Reshaping a nanobody against a Helicobacter protein

The target is a putative Se/S carrier protein-like domain-containing protein from Helicobacter sp. MIT 99-5507, possibly just one domain of it: MQKKKNKAMKGYLIFDVDFYAFQVEKLLKQSKISHKITTIPREISSDCGIAIYIDDFSLVDLLLTNYNIPYKFKEIKN

The starting binder is a 123-residue nanobody: QVQLQESGGGLVQAGGSLRLSCAASGRTSDLYTMGWFRQAPGKEREFVTAISWSSGATNYADSVKGRFTISRDNAKNTAYLQMNSLKPEDTAVYYCAGAELLGVTRLEYFAYWGQGTQVTVSS

Here is the predicted structure of the unmutated complex.
């Protein structure tokens, strides 16, 4: 489905290690980008860990492009 | 599994242009980043550029900024590399690469690779 290039894709940033999550949180705060620190939802993974909920993936992905901090994005539709 | 296939390489005079394509097939829902690396004779494979499959955000190596442009066509599962103002130093085998991660430019994060296409820039 062409999601109509939904500009406000929402979901969770997922990281291999908590250190990466904290680095990204710092960047989001510095850029005043809306986010919420949370635990990884059980629907996504049974592993414990830190995730970052965001409400504008395109903006966040653009911000993070040049920092070389690996992450996954899990979209929440609805 | 994801399969990547490059096309568009060749011989071109310095100052010229060339457009590479990389078609992805298979389990393309696992791809989040597509990019290009290159390897000149006697050198290590180096990052050229990458594009986020979802947002379109791009990253470029300093040596190609302003000359190369990466783009994507999600309907065709294809990434493109437009190479302008080519220099003999751009001579290399160009590899399309794919990653299941975002925000990456290091070779070890890319799990999927094409077989490479030769670009030769003559003076």
């Amino acid at each position: 489905m062409q999601k109509k290039k939904n500009k406000a894709m929402k979901g969770y940033l997922i990281f291999d290690v908590d250190f990466y999550a904290f680095q990204v949180e710092k960047l989001l705060k510095q850029s005043k980008i809306s986010h919420k620190i949370t635990t990884i939802p059980r629907e996504i993974s049974s592993d414990c860990g830190i995730a970052i909920y965001i409400d504008d993936f395109s903006l966040v992905d653009l911000l993070l492009t040049n920092y070389n901090i690996p992450y996954k994005f899990k979209e929440i539709k609805n | 599994q994801v399969q990547l296939q490059e096309s568009g390489g060749g011989l071109v005079q310095a100052g010229g242009s060339l457009r590479l394509s990389c078609a992805a097939s298979g389990r393309t829902s696992d791809l989040y980043t597509m990019g290009w690396f290159r390897q000149a004779p006697g050198k290590e494979r180096e990052f050229v550029t990458a594009i986020s499959w979802s947002s379109g955000a791009t990253n470029y190596a300093d040596s190609v900024k302003g000359r190369f442009t990466i783009s994507r066509d999600n309907a065709k599962n294809t990434a493109y590399l437009q190479m302008n103002s080519l220099k003999p130093e751009d001579t290399a085998v160009y590899y399309c690469a794919g990653a299941e991660l975002l925000g990456v430019t290091r070779l070890e994060y890319f799990a999927y690779w094409g077989q490479g296409t030769q670009v030769t820039v003559s003076s």

Numbering runs sequentially along each chain, without an antibody scheme. The nanobody's CDR2 sits against a target helix bearing F57, S58, D61, L62 and T65. Its CDR3 follows the target loop from N68 to Y71 and reaches K72 on the next strand.

Every structure and effect on binding here is a computer prediction, with nothing measured. Each trial makes replacements in the parent, the best nanobody so far, and is compared with it.

Q: What do G103K and V104T do in CDR3? G103 makes a backbone hydrogen bond with target I69, and V104 rests on target P70.

A: The predicted effect is strongly negative, and no reliable pose emerges. Lysine may crowd the backbone pairing, or threonine may suit the nonpolar proline ring less well.

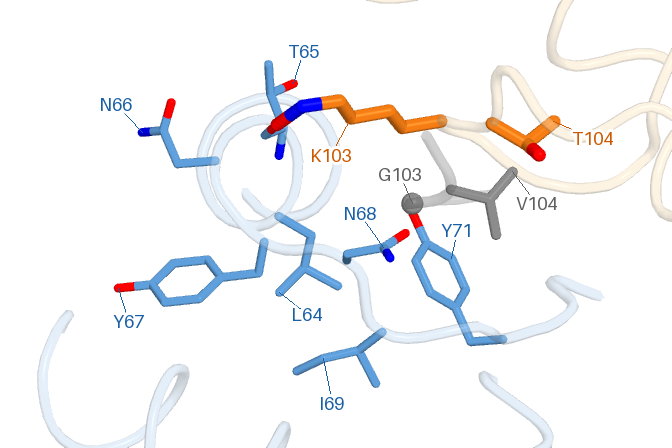
G103K and V104T near target N68, I69 and Y71, with old side chains gray, new ones orange and target residues blue. In every panel, a dashed line is a polar contact in that particular model; the text counts only contacts that most of the models share.

Q: How do S55G and L102S fare? S55 in CDR2 touches target S58 and hydrogen-bonds to D61. L102 in CDR3 lies against target F57 and Y71, pairing backbones with the latter.

A: The modelled interaction gets much weaker, leaving the binder's placement uncertain. Losing leucine's hydrophobic cover over the aromatic rings is a plausible cause, though this pair cannot establish it.

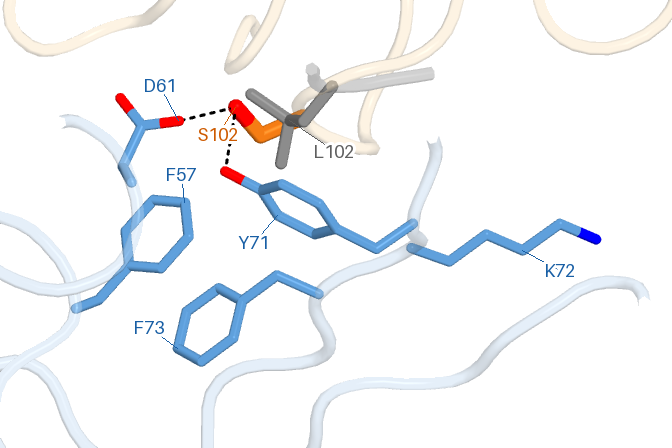
L102S with target F57, Y71 and F73.

Q: What happens with S52R, which replaces a CDR2 serine hydrogen-bonded to target D61?

A: It is predicted to destabilize the complex severely, and no dependable pose remains. Arginine could in principle pair with aspartate, but it is probably too long for a gap that serine already spans.

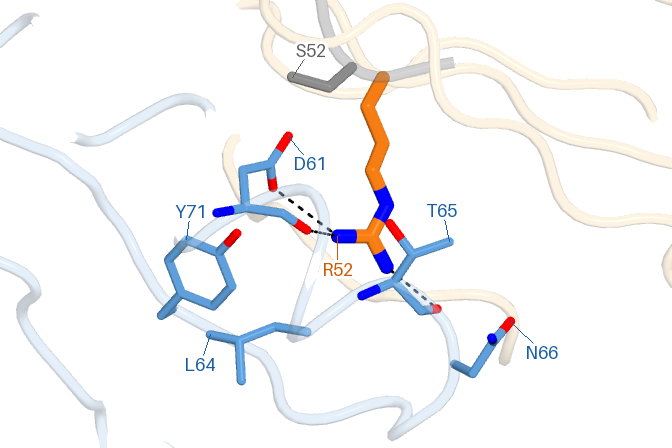
S52R with target D61, L64 and T65.

Q: What about G103N alone, at the glycine whose backbone pairs with target I69?

A: Predicted binding is greatly impaired, with no convincing arrangement of the chains. The position may lack room for a side chain, or need a backbone shape that glycine adopts most easily.

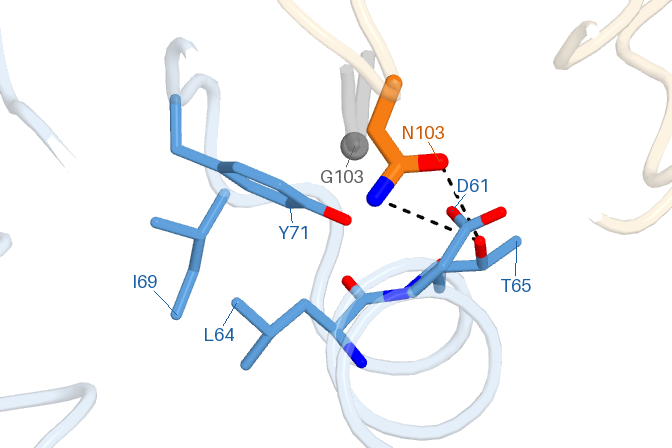
G103N with target T65, I69 and Y71.

Q: How does the binder take S54R with L102M? S54 in CDR2 touches target F57, and L102 contacts both F57 and Y71.

A: The predicted effect is again very negative. Without a trustworthy pose, contacts cannot tell us whether the long arginine, the flexible methionine or their combination is responsible.

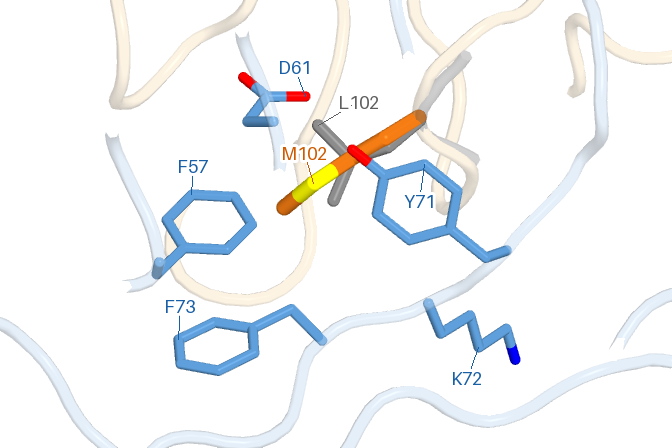
L102M with target F57, Y71 and F73.

Q: What follows from N59Q and V104N? N59 in CDR2 sits on target T65 and hydrogen-bonds to its backbone and to N66. V104 covers target P70.

A: The modelled interaction weakens sharply, and the pose is unresolved. Glutamine may overshoot those hydrogen bonds, while asparagine puts a polar group against proline. Either could contribute.

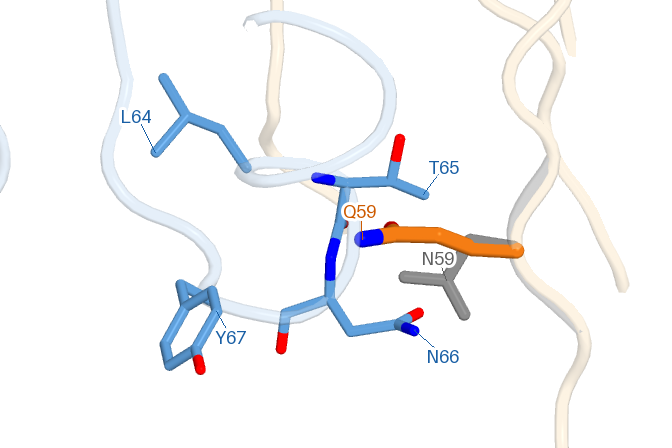
N59Q, laid onto the parent's pose, with target T65 and N66.

Q: What does A57V do, where a CDR2 alanine lies against target D61 and L62?

A: This modest enlargement is predicted to impair binding heavily, and yields no credible pose. The helix probably sits too close for a branched side chain.

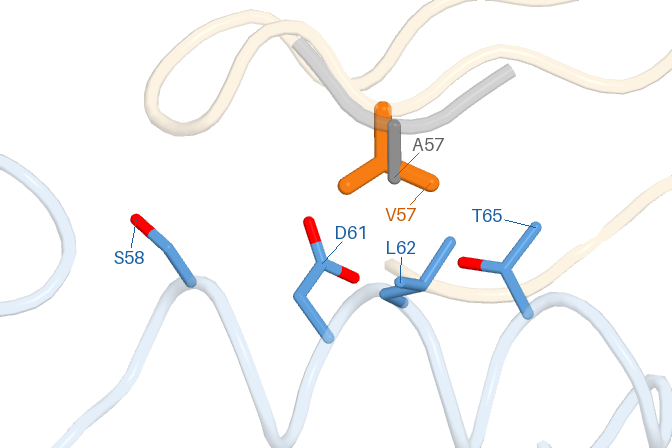
A57V with target S58, D61 and L62.

Q: What about L102Y, at the leucine touching target F57 and Y71?

A: The predicted effect is strongly positive, and this becomes the parent. Tyrosine keeps those contacts and the backbone bond, and also reaches target K72 and F73. Its broad ring likely covers this aromatic patch more fully than leucine does.

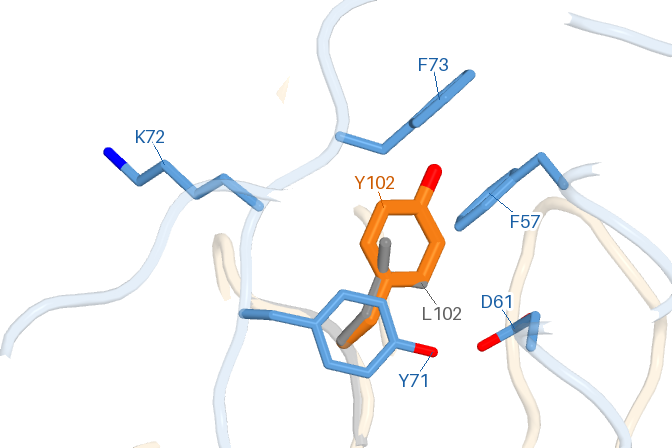
L102Y with target F57, Y71, K72 and F73.

Q: How do S52I and Y102A fare together? S52 hydrogen-bonds to target D61, and Y102 spans target F57, Y71, K72 and F73.

A: They are predicted to destabilize the complex greatly, with no reliable placement. Isoleucine cannot offer serine's hydroxyl, and alanine cannot cover the patch, so either loss might be enough.

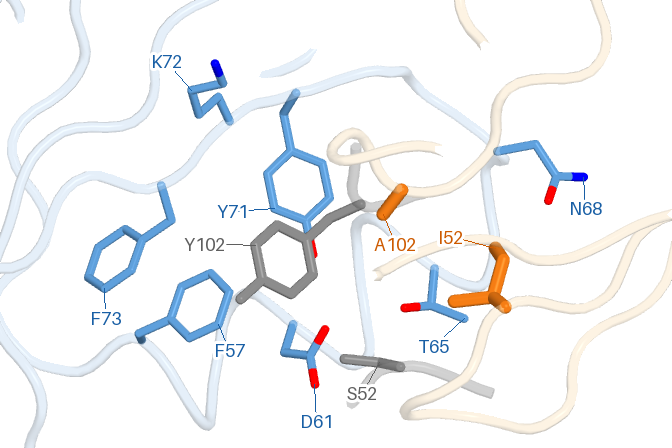
S52I and Y102A with target F57, D61, Y71 and F73.

Q: What does G103D do to the glycine paired with target I69?

A: The modelled interaction becomes far weaker and the pose doubtful. Acidic, neutral and basic residues have now all fared poorly here, which suggests a problem of space or backbone geometry more than charge.

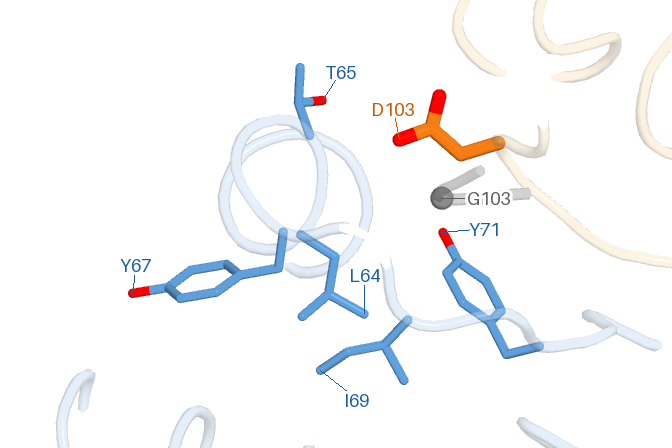
G103D with target T65, I69 and Y71.

Q: What happens with S55G alone, removing the serine that touches target S58 and hydrogen-bonds to D61?

A: Predicted binding is essentially unchanged, so the parent keeps S55. Glycine only grazes target F57 and D61, but the backbones of binder G56 and A57 now hydrogen-bond to D61, perhaps compensating. Binder L101 also meets target Y71. This makes L102S the likelier problem in the earlier pair, although the parent differed.

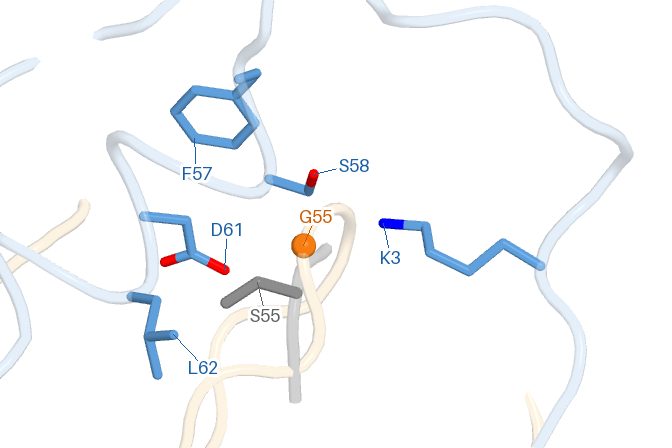
S55G with target F57, S58 and D61.

Q: And G103W, putting an aromatic ring where glycine pairs with target I69?

A: The predicted effect is heavily negative, and the binder finds no settled position. The largest side chain presumably runs into the same constraint as the smaller ones.

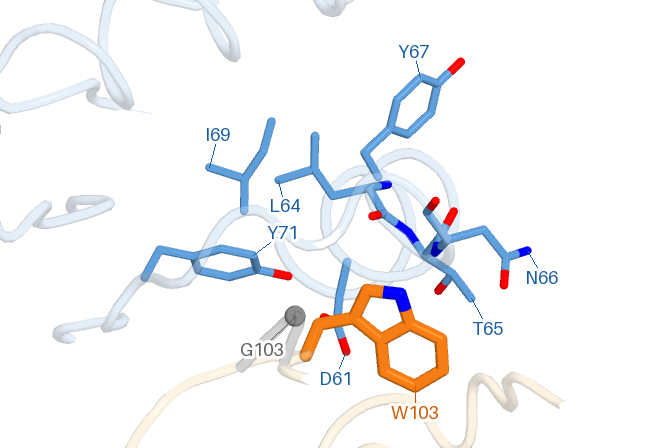
G103W, laid onto the parent's pose, with target T65, I69 and Y71.

Q: What does S52R do with Y102 in place, again replacing the hydrogen bond from serine to target D61?

A: It is predicted to impair binding drastically, once more without a dependable pose. The added packing in CDR3 apparently cannot offset a bulky residue here.

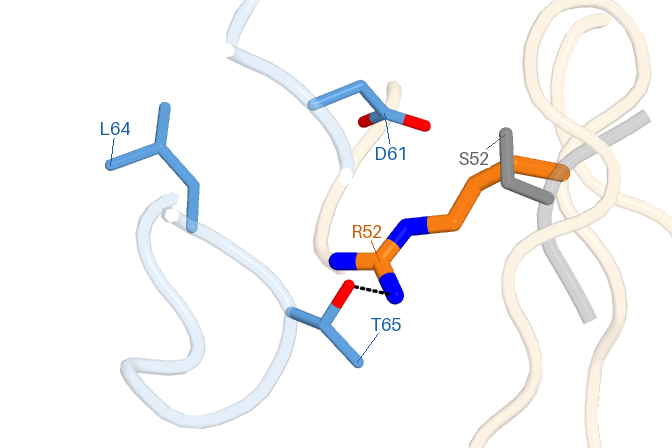
S52R with target D61, L64 and T65.

Q: How do L101Y and Y109N fare in CDR3? L101 touches target K72, while Y109 rests on target P70 and, in this parent, hydrogen-bonds to target Y20.

A: The pair is predicted to stabilize the complex, and both replacements carry forward. Y101 hydrogen-bonds to target D16 and lies against D16, P70, Y71 and K72. N109 loses the Y20 bond and only brushes P70, while binder Y32 now touches target K72. The new tyrosine's contacts plausibly outweigh the losses, but neither replacement is tested alone.

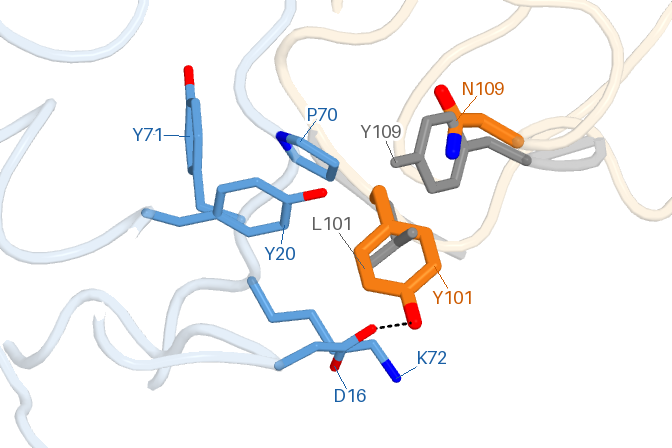
L101Y and Y109N with target D16, Y20, P70 and K72.

Q: What about Y101W, replacing the tyrosine that hydrogen-bonds to target D16 and lies along P70, Y71 and K72?

A: The modelled interaction gets weaker, so Y101 stays. Tryptophan touches the same residues but loses the D16 hydrogen bond, despite a new one from binder E100's backbone to target K72. Tyrosine's hydroxyl seems to matter more than extra ring area.

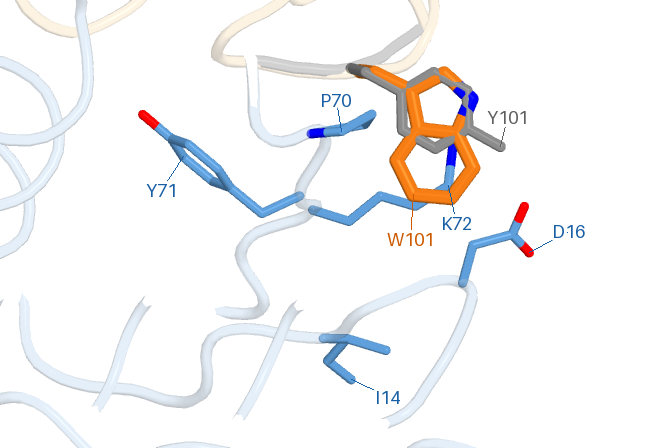
Y101W with target D16, P70, Y71 and K72.

Q: What comes of Y32A with S54R? Y32 in CDR1 touches target K72, and S54 touches target F57.

A: Together they are predicted to improve binding, and both join the parent. R54 lies against target M9 and F57 and forms a salt bridge with E75. A32 makes no lasting contact, but binder E100 gains a salt bridge to target K72, possibly using the vacated space. These charge pairs may explain the gain, though the credit cannot be divided. The earlier result with L102M evidently does not rule out arginine at 54.

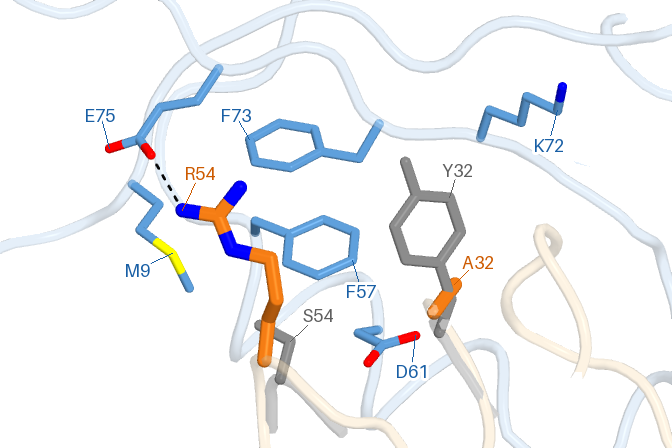
S54R and Y32A with target M9, F57, K72 and E75.

Q: What does N59D do to the asparagine that rests on target T65 and hydrogen-bonds to its backbone and to N66?

A: The predicted effect is about neutral, and N59 is retained. Aspartate still touches T65 but loses both hydrogen bonds. The contacts leave it unclear why this costs so little.

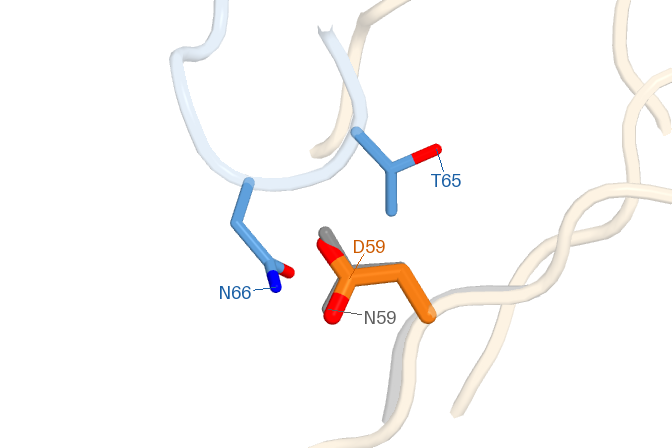
N59D with target T65 and N66.

The best design carries Y32A, S54R, L101Y, L102Y and Y109N, and is predicted to bind far better than the start, with a confidently modelled interface: QVQLQESGGGLVQAGGSLRLSCAASGRTSDLATMGWFRQAPGKEREFVTAISWRSGATNYADSVKGRFTISRDNAKNTAYLQMNSLKPEDTAVYYCAGAEYYGVTRLENFAYWGQGTQVTVSS

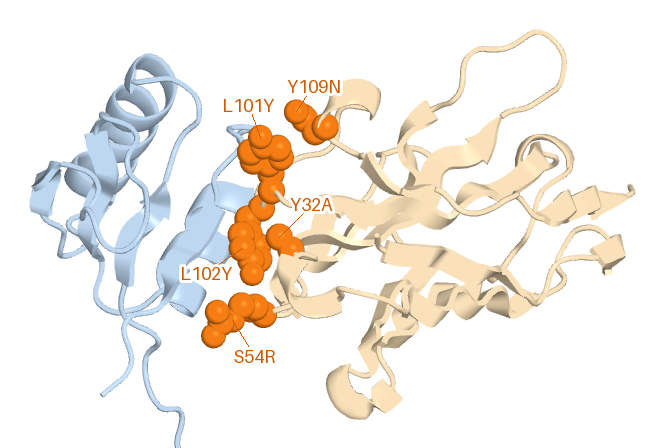
The final complex, with the target pale blue, the binder pale orange and side chains that differ from the start as orange spheres.

For this target, the predictions favor a CDR3 that pairs backbones with target I69 and Y71, with glycine at binder position 103. Tyrosine at 102 covers the patch around target F57 and F73, and tyrosine at 101 adds a hydrogen bond to target D16. Binder V104 stays on target P70, with T105 and R106 holding target N68. Salt bridges from binder R54 to target E75 and binder E100 to target K72 appear when R54 is combined with A32.

Against the helix, the predictions favor small binder residues: serine at 52 for target D61 and alanine at 57 for target L62. Positions 55 and 59 tolerate glycine and aspartate respectively. They disfavor bulk at 52 or 57, tryptophan at 101 and every side chain tried at 103. Shrinking 102 or making 104 polar also looks risky, though those replacements were only tried in pairs.